Researcher: How does the starting design sit? It is an antibody Fv against a J domain-containing protein from unclassified Frankia.

Target: MTTDHNLYPVLGVDPSASGRQITRAHRTLMRRHHPDTRMPARQAAQSNHDHDAALRQVVAAYAVLRDPRRRADYEGFR

Starting design: VH: QVQLQQSGPELVKPGVSVKISCKASGYDFTKYKMYWVKQRPGQGLEWIGWIFARMDVTKYNEKFKGKATLTADTSSSTASMQLSSLTSEDSAVYFCARNGSSPKSYWGQGTSVTVSS VL: DIVLTQSPASLAVSLGQRATISCRASESLLDGGVNYLNWYQQKPGQPPKLLIYRASRLASGIPARFSGSGSRTDFTLTINPVEADDVATYYCQQGVDDVYTFGSGTKLEIK

Here is the predicted structure of the unmutated complex.
């Protein structure tokens, strides 16, 4: 596998995923991990650090995959 | 090769809970959502929800909120669904499935749950 | 929520003839030039088996007498010629969002 830093698994989608699947994955993952919408730390085993790390990964993956041109460049560069 | 192995059939009384497991092998369990589907005898297929273990997120069909609880254990590559407060309406075969939108689709063999009074 | 309406609910077709099953979506399944509509076959006691993906692509190991067509909201599964092994229930399923929506199913019988 030449894609150890594959962006698709960050969003839990296939390389064949629709743009809508990418957008909805982003929305759901942001809601789960964003400071404004996530569950208070005392409620989950996950720390605020873990949430922030997940958030950074999701933001970075979405920035590439949301844009058809960037997505195509990412696929070509791989 | 990808396999989804589900736990065996359940015969249970109304009002109790049951937990169904789905053990994945042949792929990285954390890279894909796991979907759960209900099918009552002679009826169609009904989506329950999905779990994405990598990011600790679930999504549920509104109809199953409060009925189904999805969990995952990445160390054992096992997804689980708990069904609570069982009634006869919960008697069905339950499937786990991976890659619902993929050109390849992998399904567990199904777990029969029978709720008898 | 995307609703998938299948018709007919059941049909009986003679061996060697053509069967046609319709699926209509409440909103377009077209995204980025691709129609995200799948067709599944299910026999009693078995999980669903993928027949067609992306509206018209034949899944691995599926005979060419199965074909899919349509775009946006109107889709068709065609079985031609129908064989005895095709007795089953057929479901359309949308893959354009992260919700797993199925049509109500079409039961095929041999008359």
């Amino acid at each position: 596998m030449t894609t150890d830093h594959n962006l698709y698994p960050v969003l839990g989608v296939d390389p064949s995923a629709s743009g809508r699947q990418i957008t909805r994955a982003h929305r759901t993952l942001m809601r789960r991990h964003h400071p404004d919408t996530r569950m208070p730390a005392r409620q989950a085993a996950q720390s605020n650090h873990d949430h922030d790390a997940a958030l950074r990964q999701v933001v970075a993956a979405y920035a590439v995959l949301r844009d058809p041109r960037r997505r195509a460049d990412y696929e070509g560069f791989r | 090769q990808v396999q989804l192995q589900q736990s065996g059939p359940e015969l249970v009384k109304p009002g109790v809970s049951v937990k169904i497991s789905c053990k994945a092998s042949g792929y990285d369990f954390t890279k894909y959502k796991m979907y759960w589907v209900k099918q009552r005898p002679g009826q169609g297929l009904e989506w329950i929800g999905w779990i994405f273990a990598r990011m600790d997120v679930t999504k549920y069909n509104e109809k199953f909120k409060g009925k189904a609880t999805l969990t995952a254990d990445t160390s054992s590559s096992t997804a689980s669904m708990q069904l609570s407060s069982l009634t006869s309406e919960d008697s069905a075969v339950y499937f786990c499935a991976r890659n619902g939108s993929s050109p390849k689709s992998y399904w567990g063999q199904g777990t029969s749950v029978t709720v008898s009074s | 929520d995307i609703v998938l309406t299948q018709s007919p609910a059941s049909l009986a077709v003679s061996l060697g003839q053509r069967a046609t099953i319709s699926c209509r979506a409440s909103e377009s399944l077209l995204d980025g030039g691709v129609n995200y509509l799948n067709w599944y076959q299910q026999k009693p006691g078995q999980p669903p088996k993928l027949l067609i993906y992306r509206a018209s692509r034949l899944a691995s190991g599926i005979p060419a007498r199965f074909s899919g067509s349509g775009s946006r909201t109107d889709f068709t599964l065609t079985i031609n010629p129908v064989e005895a092994d095709d007795v089953a229930t057929y479901y359309c399923q949308q893959g354009v969002d992260d919700v797993y929506t199925f049509g109500s199913g079409t039961k095929l019988e041999i008359k």

Modeller: Every structure and binding outcome here is computed, and none is measured. Numbering runs sequentially along each chain; binder residues carry VH or VL, and the rest are the target's. CDR-H2 covers P9 to G12, L29 and R32. CDR-L1 and CDR-L3 meet S16 to Q21, with acidic side chains pairing with R20 and R24.

Researcher: The first trial is VH R54->Y + VH M55->I + VL G32->N. The arginine rests on P9 and V10, the methionine on residues including V10, L29 and V58, and the glycine has no lasting contact.

Modeller: It outperforms the start in silico and becomes the running best. The pose shifts: VH Y54 lies on P9, VH I55 on G12 and L29, and VL N32 reaches P68. A ring plausibly suits the nonpolar proline, but no substitution can be credited alone.

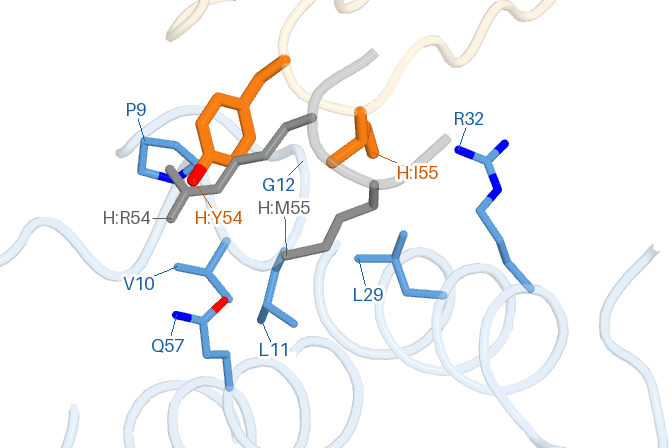
VH M55->I and VH R54->Y near P9, V10 and L29, with old side chains gray, new ones orange and target residues blue. The close-ups each come from a single predicted structure, whose polar contacts are dashed; the text counts only contacts that most of the models share.

Researcher: What about VH V57->D + VL Y36->I? The valine grazes R32, and the CDR-L1 tyrosine lies against A17 and S18.

Modeller: This is predicted to bind more weakly. Neither new residue holds a contact, so the aspartate finds no salt bridge with R32. Isoleucine probably lacks the ring's reach.

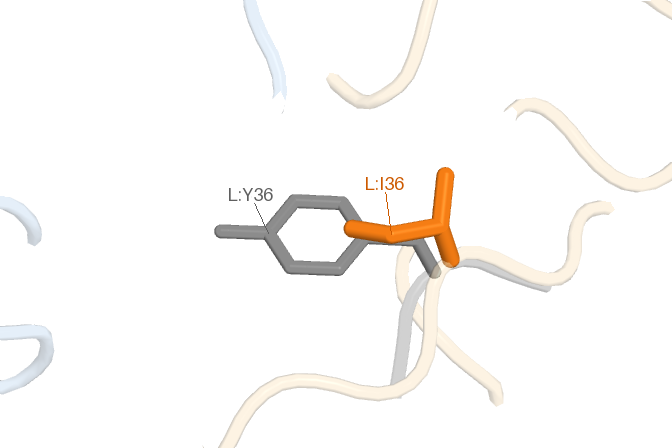
VL Y36->I, with the old binder laid onto the new pose and no target residue close enough to draw.

Researcher: And VL Y36->L alone, at that same contact?

Modeller: It is far less likely to bind, by the model, and has no reliable pose. Hydrophobicity alone apparently cannot replace tyrosine's flat ring and hydroxyl.

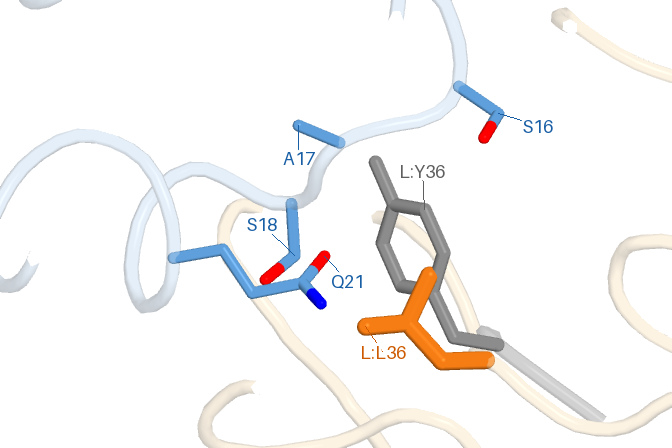
VL Y36->L laid onto the earlier pose, beside S16, A17, S18 and Q21.

Researcher: Next is VH K31->D + VH K33->F + VL Y36->W. In CDR-H1, the first lysine touches P9 and the second has a backbone hydrogen bond with D14; the tyrosine covers A17 and S18.

Modeller: The set is predicted to destabilize the complex severely, leaving the pose uncertain. Tryptophan may be too bulky, or removing both positive charges near D14 may hurt.

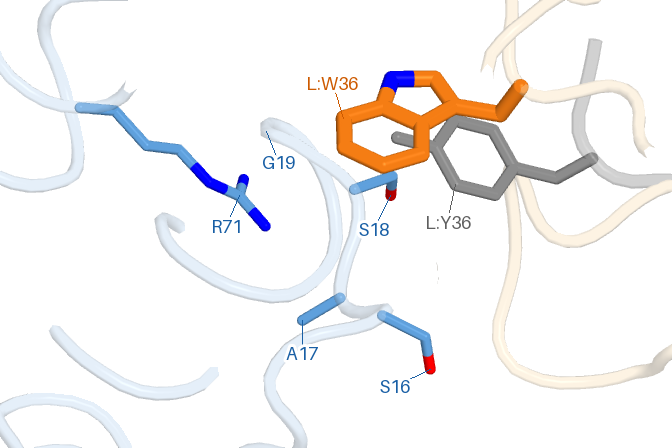
VL Y36->W with S16 to G19 and R71.

Researcher: What does VH K31->N do by itself, where lysine touches P9?

Modeller: It is predicted to bind more tightly and becomes the running best. Asparagine keeps the P9 contact. A short, neutral side chain may fit more easily, though the contacts don't explain the gain.

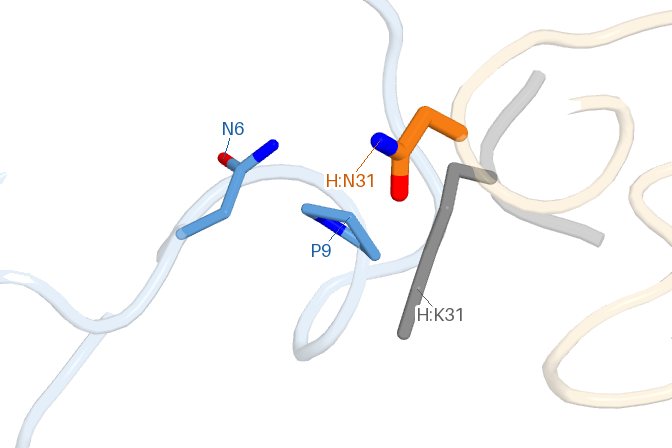
VH K31->N beside N6 and P9.

Researcher: Then VH Y32->Q + VL G95->N? The tyrosine rests on P15, and the CDR-L3 glycine has a backbone hydrogen bond with Q21.

Modeller: The pair is more likely to bind, by the model, and is carried forward. VL N95 keeps that bond, VH Q32 only brushes D14 and P15, and VL Y100 loses its bond to Q21. Nothing there accounts for the improvement.

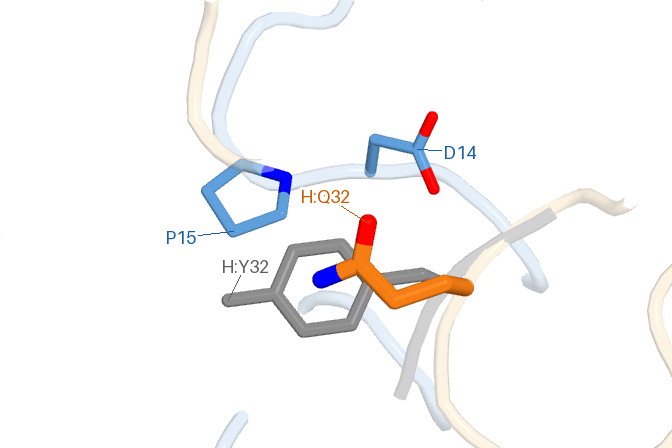
VH Y32->Q beside D14 and P15.

Researcher: Consider VH K33->N + VH S102->P + VH K104->R. VH K33 lies against D14 and bonds with it; in CDR-H3, the serine skims S16 and the lysine has no regular partner.

Modeller: That underperforms the running best in silico. VH N33 only grazes V13 and D14, and neither CDR-H3 substitution engages the target. Loosening the hold on D14 may contribute.

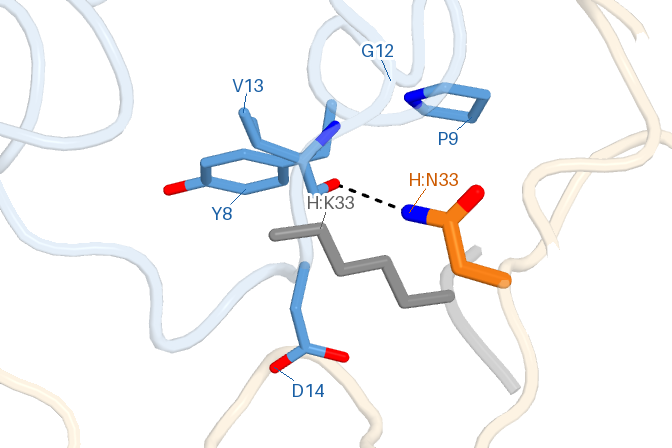
VH K33->N near G12, V13 and D14, with the old binder laid onto the new pose.

Researcher: How about VH Q32->N + VL V96->Q + VL D98->E? The glutamine brushes D14 and P15, the valine meets S18 and R20, and the aspartate forms a salt bridge with R24.

Modeller: Weaker binding is predicted. VL Q96 keeps the valine's contacts, but VH N32 loses touch and VH K33 leaves D14. VL E98 touches R24 without the bridge, so the longer acid may misplace its charge.

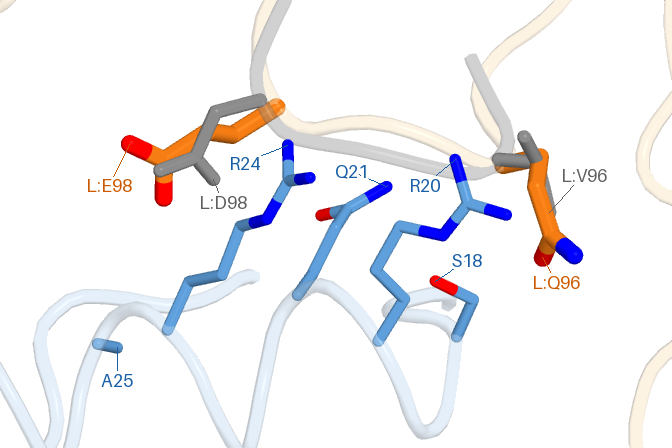
VL V96->Q and VL D98->E near S18, R20, Q21 and R24.

Researcher: And VH Q32->Y + VH K33->N, replacing the light touch on D14 and P15 and the lysine's bond with D14?

Modeller: They are predicted to destabilize the complex. The tyrosine regains P15 and the asparagine keeps the D14 contacts, but VL N95 loses Q21, and VL R54 nears the like-charged R71. Both trials with VH N33 fall behind, hinting that positive charge helps beside D14.

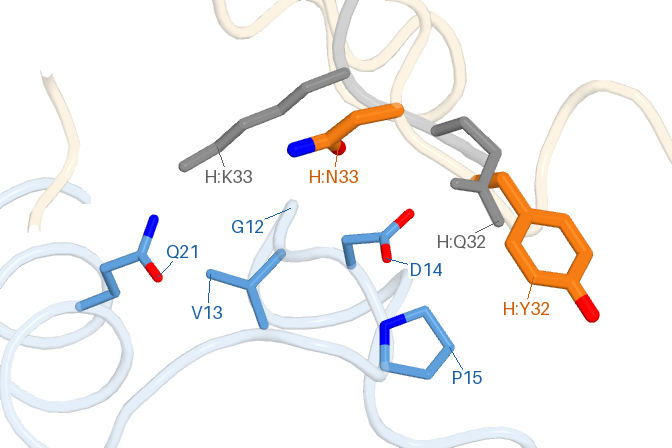
VH K33->N and VH Q32->Y with G12 to P15 and Q21.

Researcher: Now VH N31->Y + VH D56->H + VL D97->M. These contact, respectively, P9, R32 through a backbone bond, and R20, Q21 and R24, with salt bridges to both of those arginines.

Modeller: The variant is predicted to bind much more weakly. The VH contacts persist, and methionine still meets R20 and Q21, but both bridges vanish. Lost charge pairing is the likeliest cause.

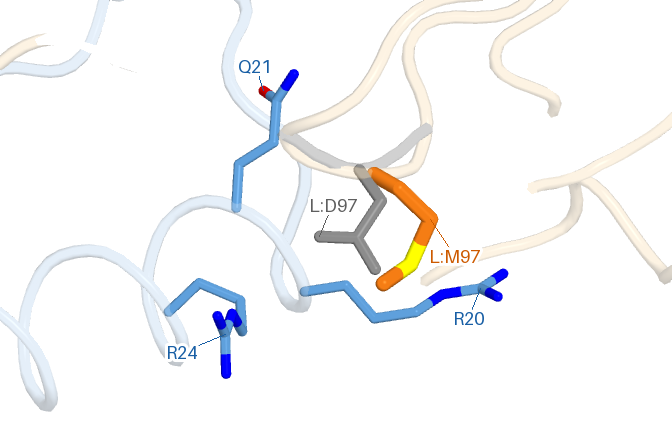
VL D97->M with R20, Q21 and R24.

Researcher: What of VH N99->L, a CDR-H3 position just skimming D14?

Modeller: It performs about equally in silico and is not kept. Leucine grazes S16. Hydrogen bonds appear at D14 and S16 while others disappear at Q21, perhaps cancelling out.

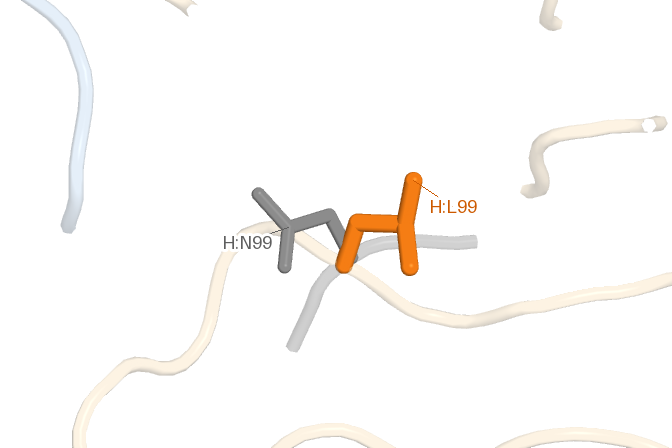
VH N99->L, with no target residue close enough to draw.

Researcher: Take VH F52->N + VL D31->H + VL D97->W. The phenylalanine covers P9, G12 and V13, VL D31 bonds to the backbone of G19 and R20, and VL D97 bridges R20 and R24.

Modeller: Binding becomes much less likely, by the model, with no dependable pose. Replacing both acids with rings probably removes the complement to this positive patch.

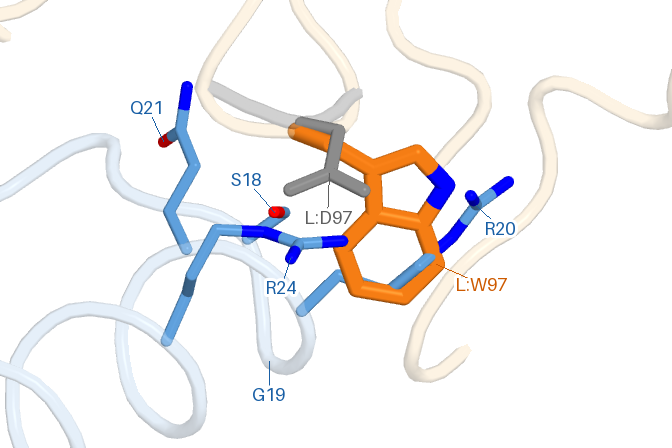
VL D97->W laid onto the earlier pose, near R20, Q21 and R24.

Researcher: And VH V57->P + VL D31->E + VL D97->R? The valine lightly touches T28, L29 and R32; the aspartates hold that same backbone and arginine pair.

Modeller: It underperforms badly in silico and yields no trustworthy pose. Arginine could repel R20 and R24, glutamate could overshoot the backbone, and proline could distort CDR-H2.

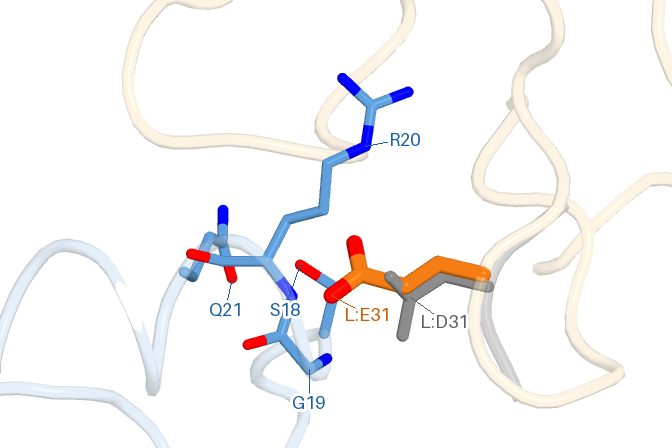
VL D31->E laid onto the earlier pose, beside S18 to Q21.

Researcher: What about VL D31->S + VL R54->N? The aspartate bonds to G19 and R20, and the CDR-L2 arginine grazes S16.

Modeller: Far weaker binding is predicted, without a settled pose. G19 and R20 begin a helix, whose exposed backbone NH groups suit a short carboxylate. That would fit histidine, glutamate and serine all faring poorly, though none is tried alone.

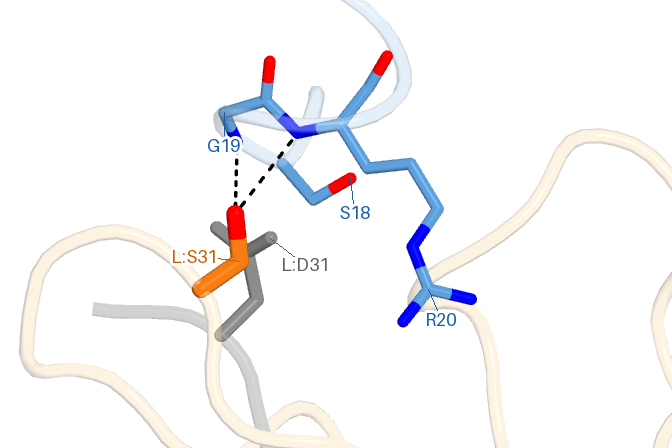
VL D31->S with S18, G19 and R20.

Researcher: Then VH Q32->Y + VH F52->A + VL Y100->L? The glutamine brushes D14 and P15, the phenylalanine covers P9, G12 and V13, and the CDR-L3 tyrosine skims Q21.

Modeller: This is predicted to stabilize the complex and becomes the running best. VH Y32 rests on P15 and VH A52 on G12, while VL L100 makes no lasting contact and VL D97 loses its R24 bridge. VH N31 gains a bond to N6, VH K33 reaches G12, and VH Y54 reaches V10. Alanine may let its neighbours settle closer, but its effect is not isolated.

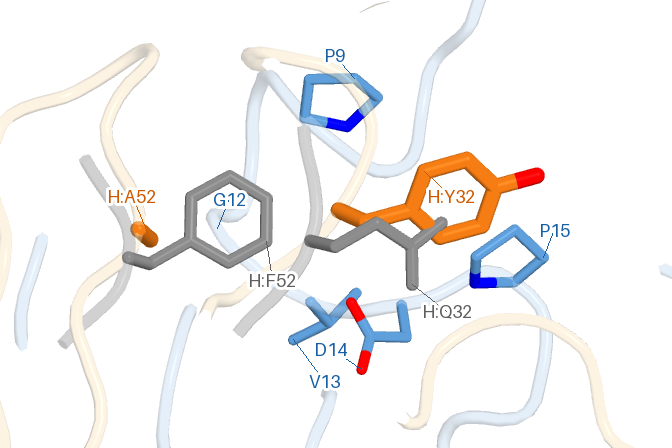
VH F52->A and VH Q32->Y with P9 and G12 to P15.

Researcher: Which design is best overall?

Modeller: That last one, which has a confident modelled interface and far outperforms the start in silico. It carries VH K31->N + VH F52->A + VH R54->Y + VH M55->I + VL G32->N + VL G95->N + VL Y100->L.

Final design: VH: QVQLQQSGPELVKPGVSVKISCKASGYDFTNYKMYWVKQRPGQGLEWIGWIAAYIDVTKYNEKFKGKATLTADTSSSTASMQLSSLTSEDSAVYFCARNGSSPKSYWGQGTSVTVSS VL: DIVLTQSPASLAVSLGQRATISCRASESLLDNGVNYLNWYQQKPGQPPKLLIYRASRLASGIPARFSGSGSRTDFTLTINPVEADDVATYYCQQNVDDVLTFGSGTKLEIK

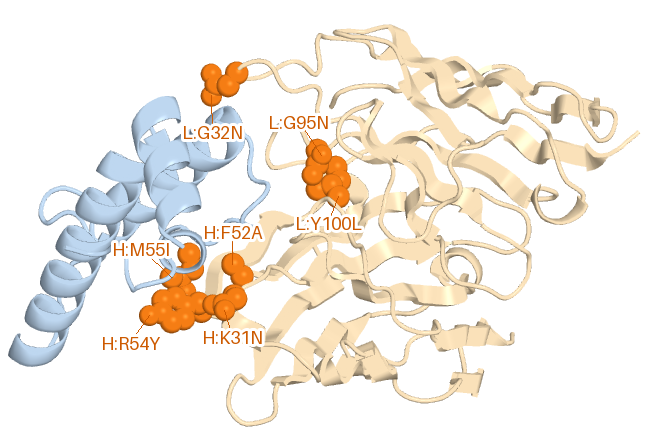
The final complex, target pale blue and binder pale orange, with side chains that differ from the start as orange spheres.

Researcher: So what does this target want?

Modeller: The predictions favor acids facing the helix that carries R20 and R24: aspartate at VL 31 for its exposed backbone and R20, aspartate at VL 98 for R24, and probably aspartate at VL 97, although its bridges are absent from the final pose. They favor tyrosine at VL 36 over A17 and S18, asparagine at VH 31 by N6 and P9, and lysine at VH 33 by D14. Across P9 to G12 and L29, the favored combination is alanine, tyrosine and isoleucine at VH 52, 54 and 55.

The clearest thing to avoid is leucine at VL 36. With less certainty, since those substitutions come in groups, avoid neutralizing, reversing or lengthening the aspartates, or removing the charge at VH 33.